# Reading an antibody interface on a Bacillus WYL domain protein

The target is a WYL domain-containing protein from Bacillus, and the sequence used here may be a single domain of it.

Target sequence: MDFLLRRSMKENMPVEIIYDKGNEFSKRMINVFEIEQDHVKAFCYTRNQMRTFRTERILAVAPVQIVKNYSLNA

The site spans a helix, several strands and nearby loops. Arg6, Met9 and Lys10 sit on the helix, with Asn12 just beyond it. Phe33, Phe43 and Tyr45 offer aromatic surface, while Glu34, Glu36 and Lys41 bring charge to the strands.

The binder is an antibody Fv, with this starting sequence: VH: EVQLVQSGAEVKKPGSSVKVSCKASGGTFSISEISWVRQAPGQGLEWMGGIFPGSGVTNYAQKFQGRVTITADESTSTAYMELSSLRSEDTAVYYCARLDFSPGSKSFNSWGQGTLVTVSS VL: NFMLTQPHSVSESPGKTVTISCTRSSGNIENSPVYWYQQRPGSAPTTVIYRDSNRPSGVPDRFSGSIDSSSNSASLTISGLKTEDEADYYCQSLDISLNNWVFGGGTKLTVL

Structure prediction before any mutation:
């Protein structure tokens, strides 16, 4: 998990995460800007803004094929 | 290719305001961050603030909080920076810079040509 | 809040290698991306390194960027120096607590 997040930050590479919102999961496409022990700060393509994700709630991380003008369903 | 074109040089009196425009071409404007950076004569680069055009979220450096307003118009792909209550020490070249997050983009920071603002009595 | 500290100036002969440091005063430099800009006199800055070590199209491979976590610093290395490399160089990183970008003070590179 940390490997792909750090790769996203270092290579400007989008990744897809599964995020635990508490009572449901959401799929987010993000571009990582910062990794700390308890959180990840990333540009969220669904919201077009910087978002903070709690590390403990990130359940999965995967690479994304680069495509133009797409949206991530939350 | 991303290009940023800024409005022309301005001469202003102390106490007035200036509004500089930055028109982006190439890439997707809403999937980017536009920053404003100034450089006084003989000095280094100073970040003033930025905007995420797709959400309208802004961030400002503490030094400029209350004097700077950054906006964006997605329909024209143009960002604006307005600096109020101008003083002689605000004489500088003002740059816009774009960080592009578009998928498939080369994803690097592009710079406008700069806009000289001279504040003189 | 942190600062990025660069040497005021560096100089080196054509054909040689120079390294410009960028030291972060607090927080881990490896946890946020670092950018490097070149500014020739009278011109706008241009990006020579993005996200620590990547070169934009058109930037020669003699420009390289690196991170040293032990010294909490980034470095821009220019090998095979040319007179056209004479410029001011700035590093930049993100201050996460304020969502603010921070510039280093800049380094004047002289090619003698």
């Amino acid at each position: 998990m940390d490997f792909l997040l750090r790769r996203s930050m270092k290579e400007n590479m989008p990744v897809e995460i599964i995020y635990d919102k508490g009572n449901e999961f959401s799929k987010r496409m993000i571009n990582v800007f910062e990794i700390e022990q308890d959180h990840v700060k990333a540009f969220c393509y669904t919201r077009n803004q910087m978002r903070t994700f709690r590390t403990e709630r990130i359940l999965a991380v995967a690479p994304v094929q680069i495509v133009k003008n797409y949206s991530l369903n939350a | 290719e991303v290009q940023l074109v800024q409005s022309g040089a301005e001469v202003k009196k102390p106490g007035s305001s200036v509004k500089v425009s930055c028109k982006a071409s190439g890439g997707t404007f809403s999937i980017s961050e536009i920053s404003w950076v100034r450089q006084a004569p003989g000095q280094g680069l100073e970040w003033m603030g930025g905007i995420f055009p797709g959400s309208g979220v802004t961030n400002y450096a503490q030094k400029f909080q209350g004097r700077v307003t950054i906006t964006a118009d997605e329909s024209t792909s143009t960002a604006y920076m307005e600096l109020s209550s101008l003083r002689s020490e605000d004489t500088a070249v003002y740059y816009c810079a774009r960080l592009d997050f578009s998928p498939g983009s080369k994803s690097f920071n592009s710079w406008g040509q700069g806009t000289l603002v001279t504040v003189s009595s | 809040n942190f600062m990025l500290t660069q040497p005021h100036s560096v100089s080196e002969s054509p054909g040689k290698t120079v390294t410009i440091s960028c030291t972060r005063s607090s927080g881990n430099i490896e946890n946020s991306p670092v950018y490097w800009y070149q500014q020739r006199p009278g011109s706008a800055p241009t990006t020579v390194i993005y996200r620590d070590s990547n070169r934009p199209s058109g930037v020669p491979d003699r420009f390289s960027g690196s991170i040293d976590s032990s010294s909490n610093s980034a470095s821009l290395t220019i090998s095979g120096l040319k007179t056209e490399d004479e410029a001011d160089y700035y590093c930049q990183s993100l201050d996460i607590s304020l969502n603010n970008w921070v510039f280093g003070g800049g380094t004047k590179l002289t090619v003698l």

Binder residues carry H: or L: for the heavy or light chain, target residues have no prefix, and numbering runs sequentially along each chain. Nothing here is measured: structures and outcomes alike come from computational prediction. Each variant is compared with the baseline, the best design up to that point.

## CDR-L1 and the stretch from Phe33 to Glu36

Variant L:Ser32Lys brings a large gain in predicted affinity. The starting design cannot be placed reliably on the target, so there are no serine contacts to compare. The lysine lies against Glu34 and forms salt bridges with Glu34 and Glu36. A positive charge suits this acidic stretch and may help an unsettled binder find its position. This variant becomes the baseline.

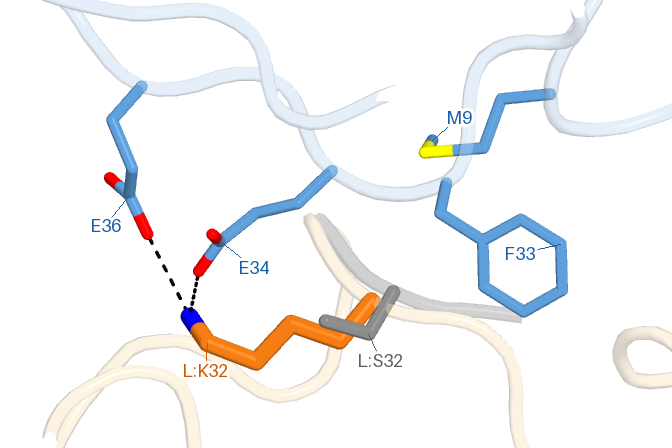
L:Ser32Lys, with the old side chain in gray, the new one in orange, and target residues Met9, Phe33, Glu34 and Glu36 in blue. Dashes in these pictures mark polar contacts in a single prediction; some don't hold up in repeat predictions, and the text doesn't count them.

Next door, L:Pro33Val is predicted to enhance affinity greatly over the baseline. Proline rests against Phe33, whereas valine reaches both Phe33 and Met9, although L:Asn31 gives up a hydrogen bond to the Ile35 backbone. Valine keeps the position hydrophobic while freeing the backbone from proline's ring, which may let the loop fit better. The swap is carried forward.

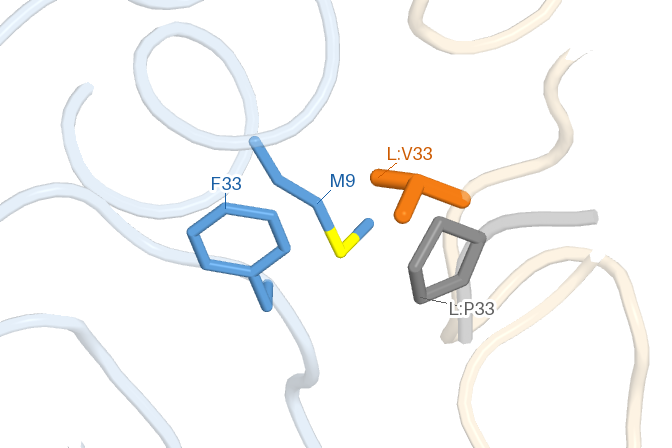
L:Pro33Val beside target residues Met9 and Phe33.

## The heavy-chain loops

The H:Val57Ile variant is expected to bind about as well as the baseline. Either side chain at this CDR-H2 position leans on Gln49, and the extra carbon finds no new partner. Valine stays.

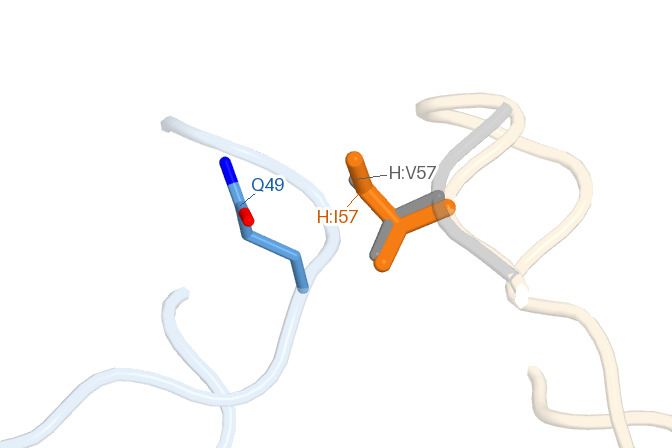
H:Val57Ile with target residue Gln49.

Predicted affinity after H:Gly54Thr/H:Val57Asp/H:Leu99Tyr is sharply reduced. In CDR-H2, threonine meets Asn48 more fully than glycine does, but aspartate nearly lets go of Gln49. In CDR-H3, tyrosine loses leucine's contact with Phe33 and finds no stable substitute. H:Ser55 also loses its packing and hydrogen bond with Asn48, and H:Phe101 its packing against Tyr45. The new charge or the bulkier ring could be responsible, but the swaps cannot be judged separately. None is kept.

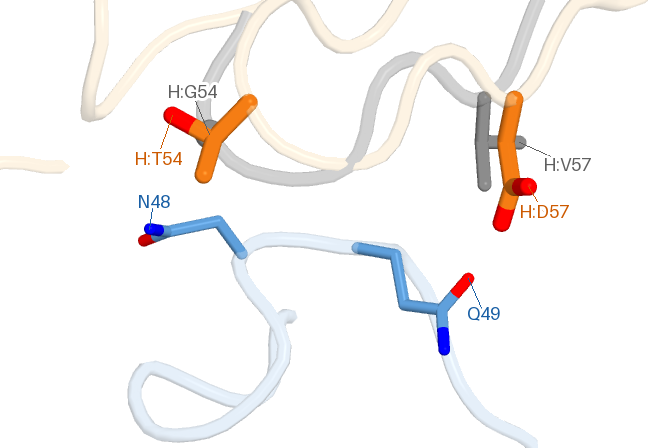
H:Val57Asp and H:Gly54Thr with target residues Asn48 and Gln49.

Variant H:Phe101Ile, in CDR-H3, comes out level in predicted affinity. Phenylalanine nestles against Phe33, Phe43 and Tyr45. Isoleucine keeps Phe33 and Phe43, along with the hydrogen bond from its own backbone to Tyr45, while elsewhere L:Val33 slips off Met9. Neither the aromatic ring nor that Met9 contact appears essential. The baseline stands.

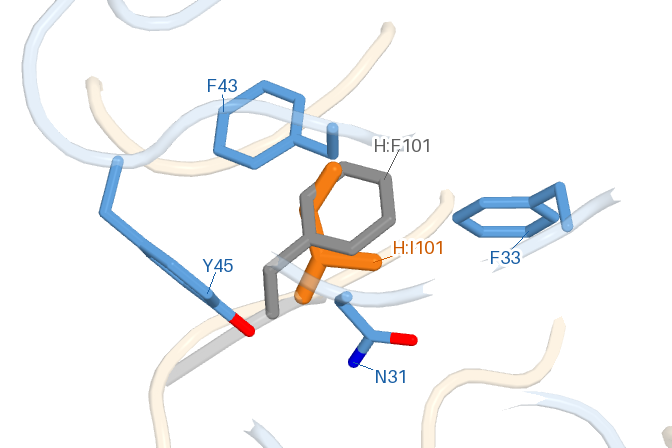
H:Phe101Ile among target residues Asn31, Phe33, Phe43 and Tyr45.

H:Ser105Val, further along CDR-H3, is predicted to preserve affinity. Neither residue holds a lasting contact with the target, so the added hydrophobic surface seems to go unused. L:Ile96 loses its contact with Glu34 at no evident cost. Serine stays.

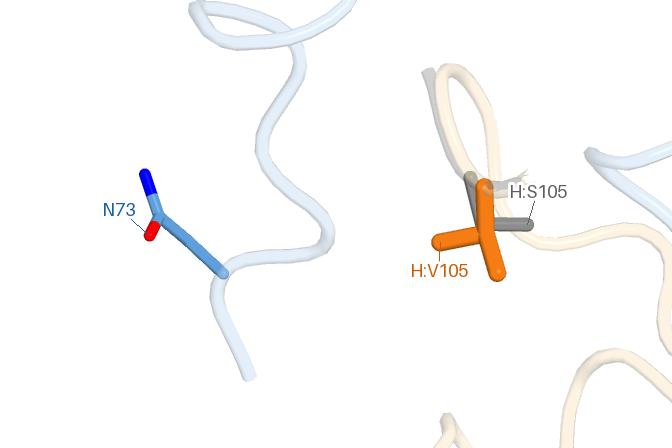
H:Ser105Val with target residue Asn73.

## The light chain beside the helix

The L:Arg51Leu variant is expected to bind far worse. From CDR-L2, arginine hydrogen-bonds to the backbones of Ser8, Met9 and Val32, as well as to Asn12 and Asn31, and lies against Lys10, Asn12 and Phe33. Leucine retains only the packing with Asn12. The likely cause is the loss of arginine's reach and hydrogen-bond donors, which link helix and strand. A new bond from the L:Lys32 backbone to Lys10 does not make up for it, and arginine stays.

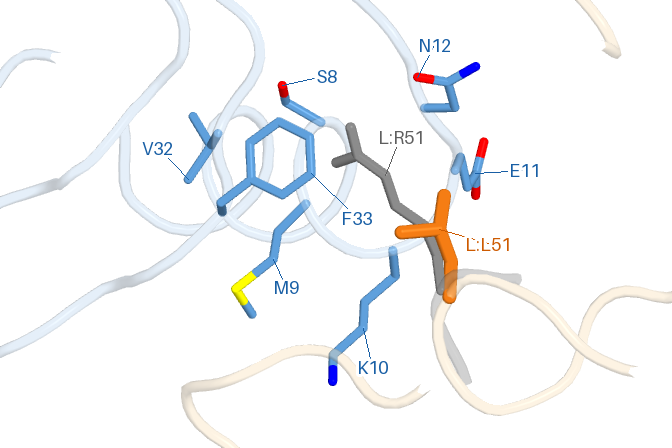
L:Arg51Leu with target residues Ser8 through Asn12, Val32 and Phe33.

Predicted affinity after L:Asn31Tyr, in CDR-L1, is reduced. Asparagine hydrogen-bonds to Arg6 and Glu36 and fits against Ile35 and Glu36. Tyrosine keeps only the backbone-to-backbone bond with Ile35, although L:Glu30 picks up a salt bridge with Arg6. A compact polar group seems to suit this spot better than a large ring. The swap is dropped.

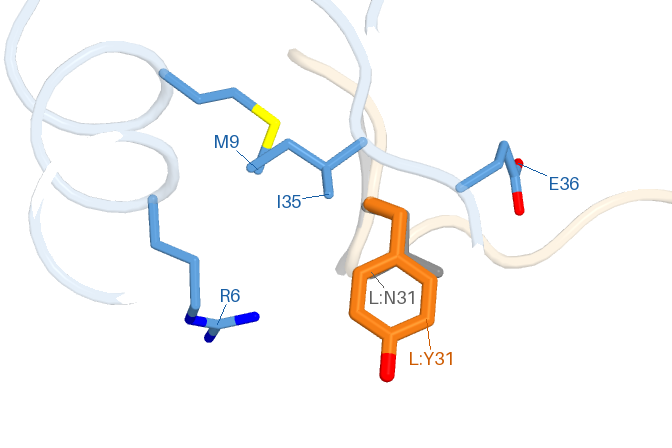
L:Asn31Tyr near target residues Arg6, Met9, Ile35 and Glu36.

## Around the aromatic surface

Variant H:Gly54Leu/H:Phe101Met/H:Pro103Ile leaves predicted affinity roughly level. H:Leu54 settles against Asn48, which glycine only grazes, and its backbone and that of H:Ser30 gain hydrogen bonds to it. In CDR-H3, methionine adds Asn31 to phenylalanine's partners, and isoleucine trades Pro14 for Met29 while keeping Tyr45. The light chain, however, loses the L:Lys32 salt bridge to Glu34, along with the packing of L:Val33 against Phe33 and L:Ile96 against Glu34. Gains and losses may cancel, and the baseline stands.

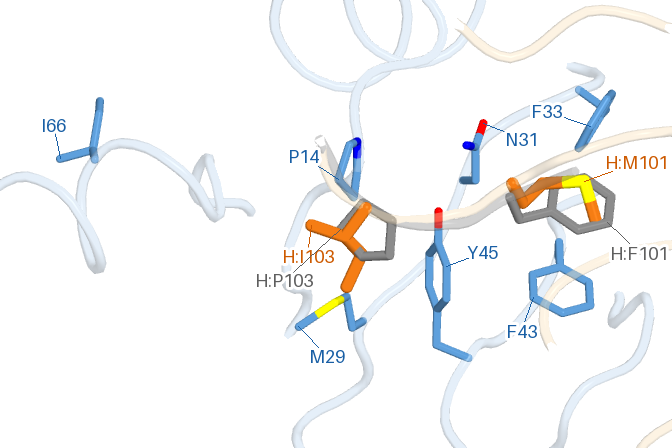
H:Phe101Met and H:Pro103Ile with target residues including Pro14, Met29, Asn31, Phe33, Phe43 and Tyr45.

L:Tyr35Phe, compared with the baseline, is predicted to preserve affinity. Both rings at this CDR-L1 position only brush Phe33, so the hydroxyl seems to add little. Tyrosine stays.

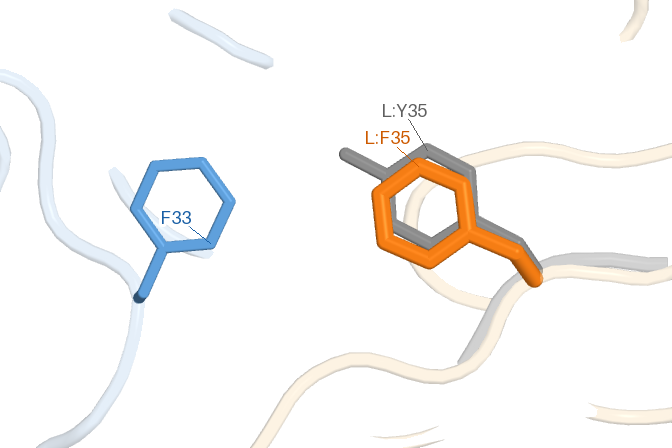
L:Tyr35Phe beside target residue Phe33.

The H:Phe101Leu/H:Ser107Gly/L:Ile96Ser variant is expected to bind better. H:Leu101 gives up packing against Tyr45 but keeps its backbone bond to that residue and its contacts with Phe33 and Phe43. Also in CDR-H3, H:Gly107 skims Asn12 just as serine does. In CDR-L3, L:Ser96 replaces isoleucine's packing against Glu34 with a hydrogen bond, and now rests on Lys41 while keeping its backbone bond there. L:Val33 loses Met9 but gains a backbone-to-backbone bond with Phe33.

A hydroxyl plausibly suits an acidic neighbor better than a hydrocarbon does, though no single swap can take the credit. All three enter the baseline.

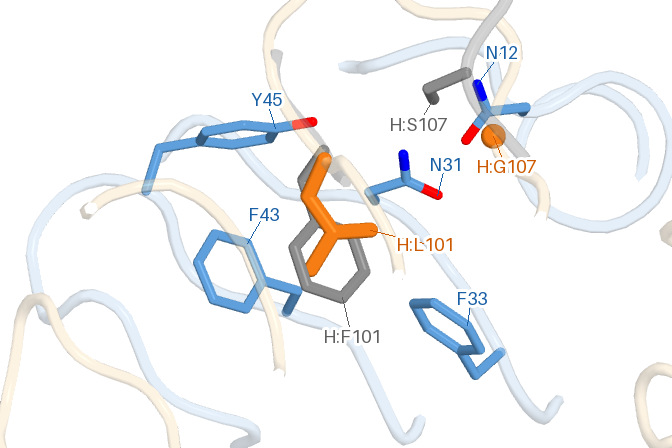
H:Phe101Leu and H:Ser107Gly with target residues Asn12, Asn31, Phe33, Phe43 and Tyr45.

Predicted affinity after H:Ile31Thr is essentially unchanged. This CDR-H1 isoleucine sits against Phe43 and Tyr45, while the smaller threonine makes only glancing contact with Phe43 and Asn48. That packing appears dispensable, but with no gain from the swap, isoleucine stays.

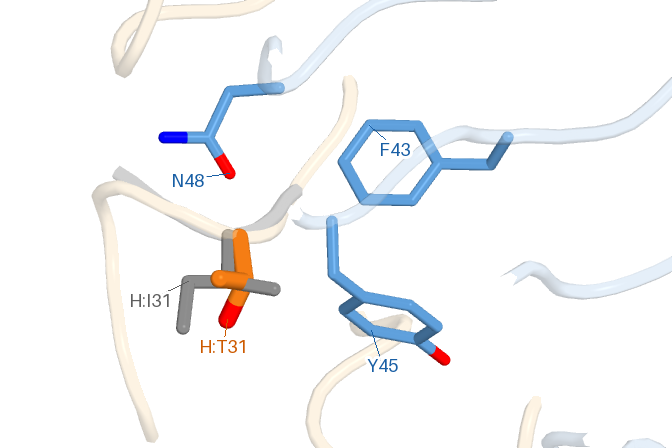
H:Ile31Thr near target residues Phe43, Tyr45 and Asn48.

## The charged and polar surfaces

Variant L:Lys32Ser, which restores the starting residue, about matches the baseline in predicted affinity. The salt bridges to Glu34 and Glu36 go, and serine instead hydrogen-bonds to the Phe33 backbone. Lysine's large advantage in the starting design therefore depends on context: perhaps the swaps adopted since can hold the binder in place without it. Lysine is retained.

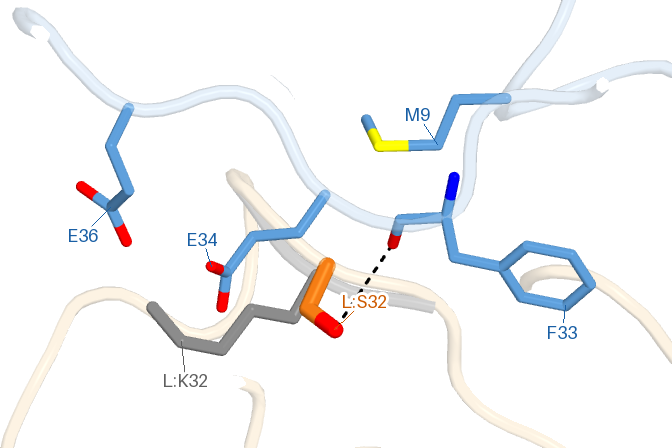
L:Lys32Ser with target residues Met9, Phe33, Glu34 and Glu36.

H:Lys106Thr, in CDR-H3, is predicted to leave affinity about where it is. Both residues make only marginal contact with Asn12, and the lysine has no salt bridge with the target to lose. The baseline stands.

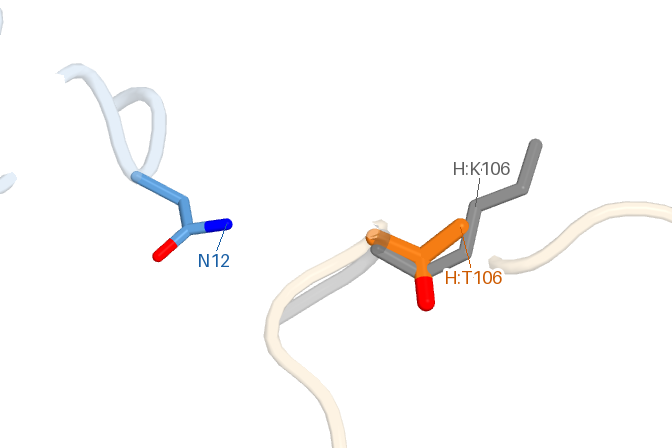
H:Lys106Thr beside target residue Asn12.

The L:Leu94Tyr variant is expected to bind about equally well. In CDR-L3, leucine hardly reaches Phe33 and Lys41, whereas tyrosine lies against Lys41 and Met50. Meanwhile L:Asn31 loses its packing with Glu36, which may offset the added contact. Leucine stays.

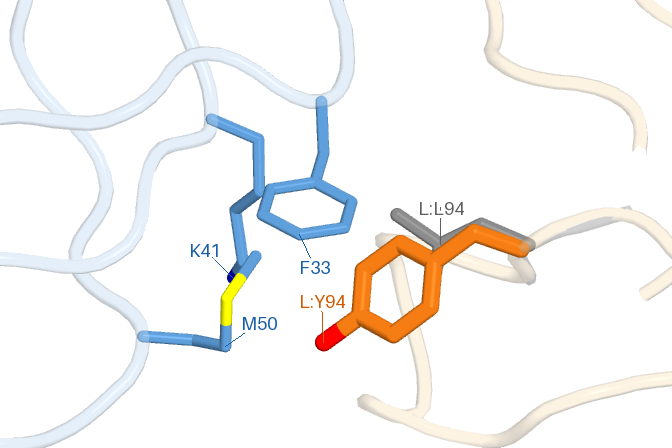
L:Leu94Tyr with target residues Phe33, Lys41 and Met50.

Predicted affinity after L:Asn99Asp, also in CDR-L3, is about the same. Asparagine hydrogen-bonds to Lys41 and touches Met50, while aspartate forms a salt bridge with Lys41 and leaves Met50. Charged groups pay a price for shedding water, so this may be an even trade. Asparagine stays.

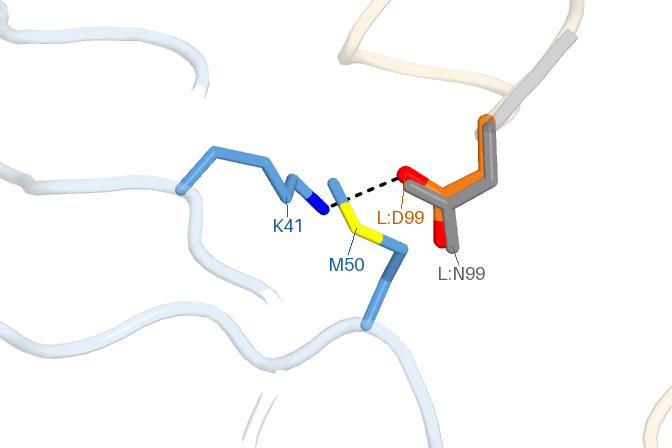
L:Asn99Asp near target residues Lys41 and Met50.

## The whole interface

The best design combines H:Phe101Leu/H:Ser107Gly with L:Ser32Lys/L:Pro33Val/L:Ile96Ser. It is predicted to bind far better than the start, and its interface is modelled with confidence.

Final sequence: VH: EVQLVQSGAEVKKPGSSVKVSCKASGGTFSISEISWVRQAPGQGLEWMGGIFPGSGVTNYAQKFQGRVTITADESTSTAYMELSSLRSEDTAVYYCARLDLSPGSKGFNSWGQGTLVTVSS VL: NFMLTQPHSVSESPGKTVTISCTRSSGNIENKVVYWYQQRPGSAPTTVIYRDSNRPSGVPDRFSGSIDSSSNSASLTISGLKTEDEADYYCQSLDSSLNNWVFGGGTKLTVL

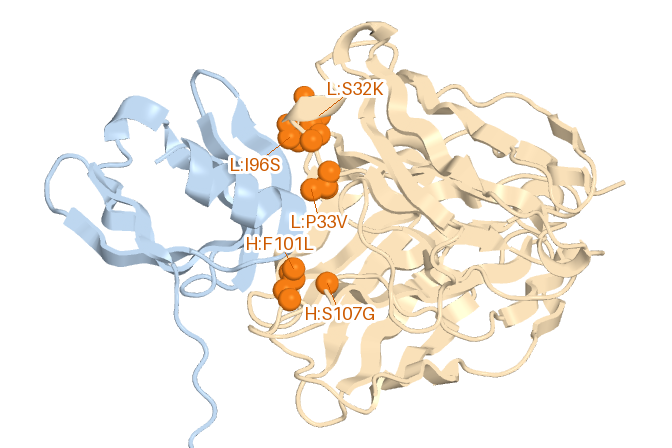
The final complex, with the target in pale blue, the binder in pale orange and the side chains that differ from the start as orange spheres.

The predictions favor a binder with well-placed polar side chains on the light chain. L:Arg51 supplies a long hydrogen-bond donor between helix and strand, and L:Asn31 a compact amide beside Arg6 and Glu36. Against Phe33, L:Val33 is strongly preferred to proline. Near Glu34, positive L:Lys32 helps the starting design greatly but later proves replaceable, and small, polar L:Ser96 is favored as part of a combination.

On the aromatic surface, the predictions are content with a hydrophobic side chain where H:Leu101 sits, with or without a ring. H:Leu99 and L:Trp101 also cover Phe33, and H:Phe52 meets Phe43, Gln49 and Met50, though their individual contributions are untested.

The predictions argue against leucine in place of L:Arg51, tyrosine in place of L:Asn31, and the combination H:Gly54Thr/H:Val57Asp/H:Leu99Tyr. They show little reward for extra bulk or a new salt bridge elsewhere, and favor keeping the light chain's hydrogen-bond network intact.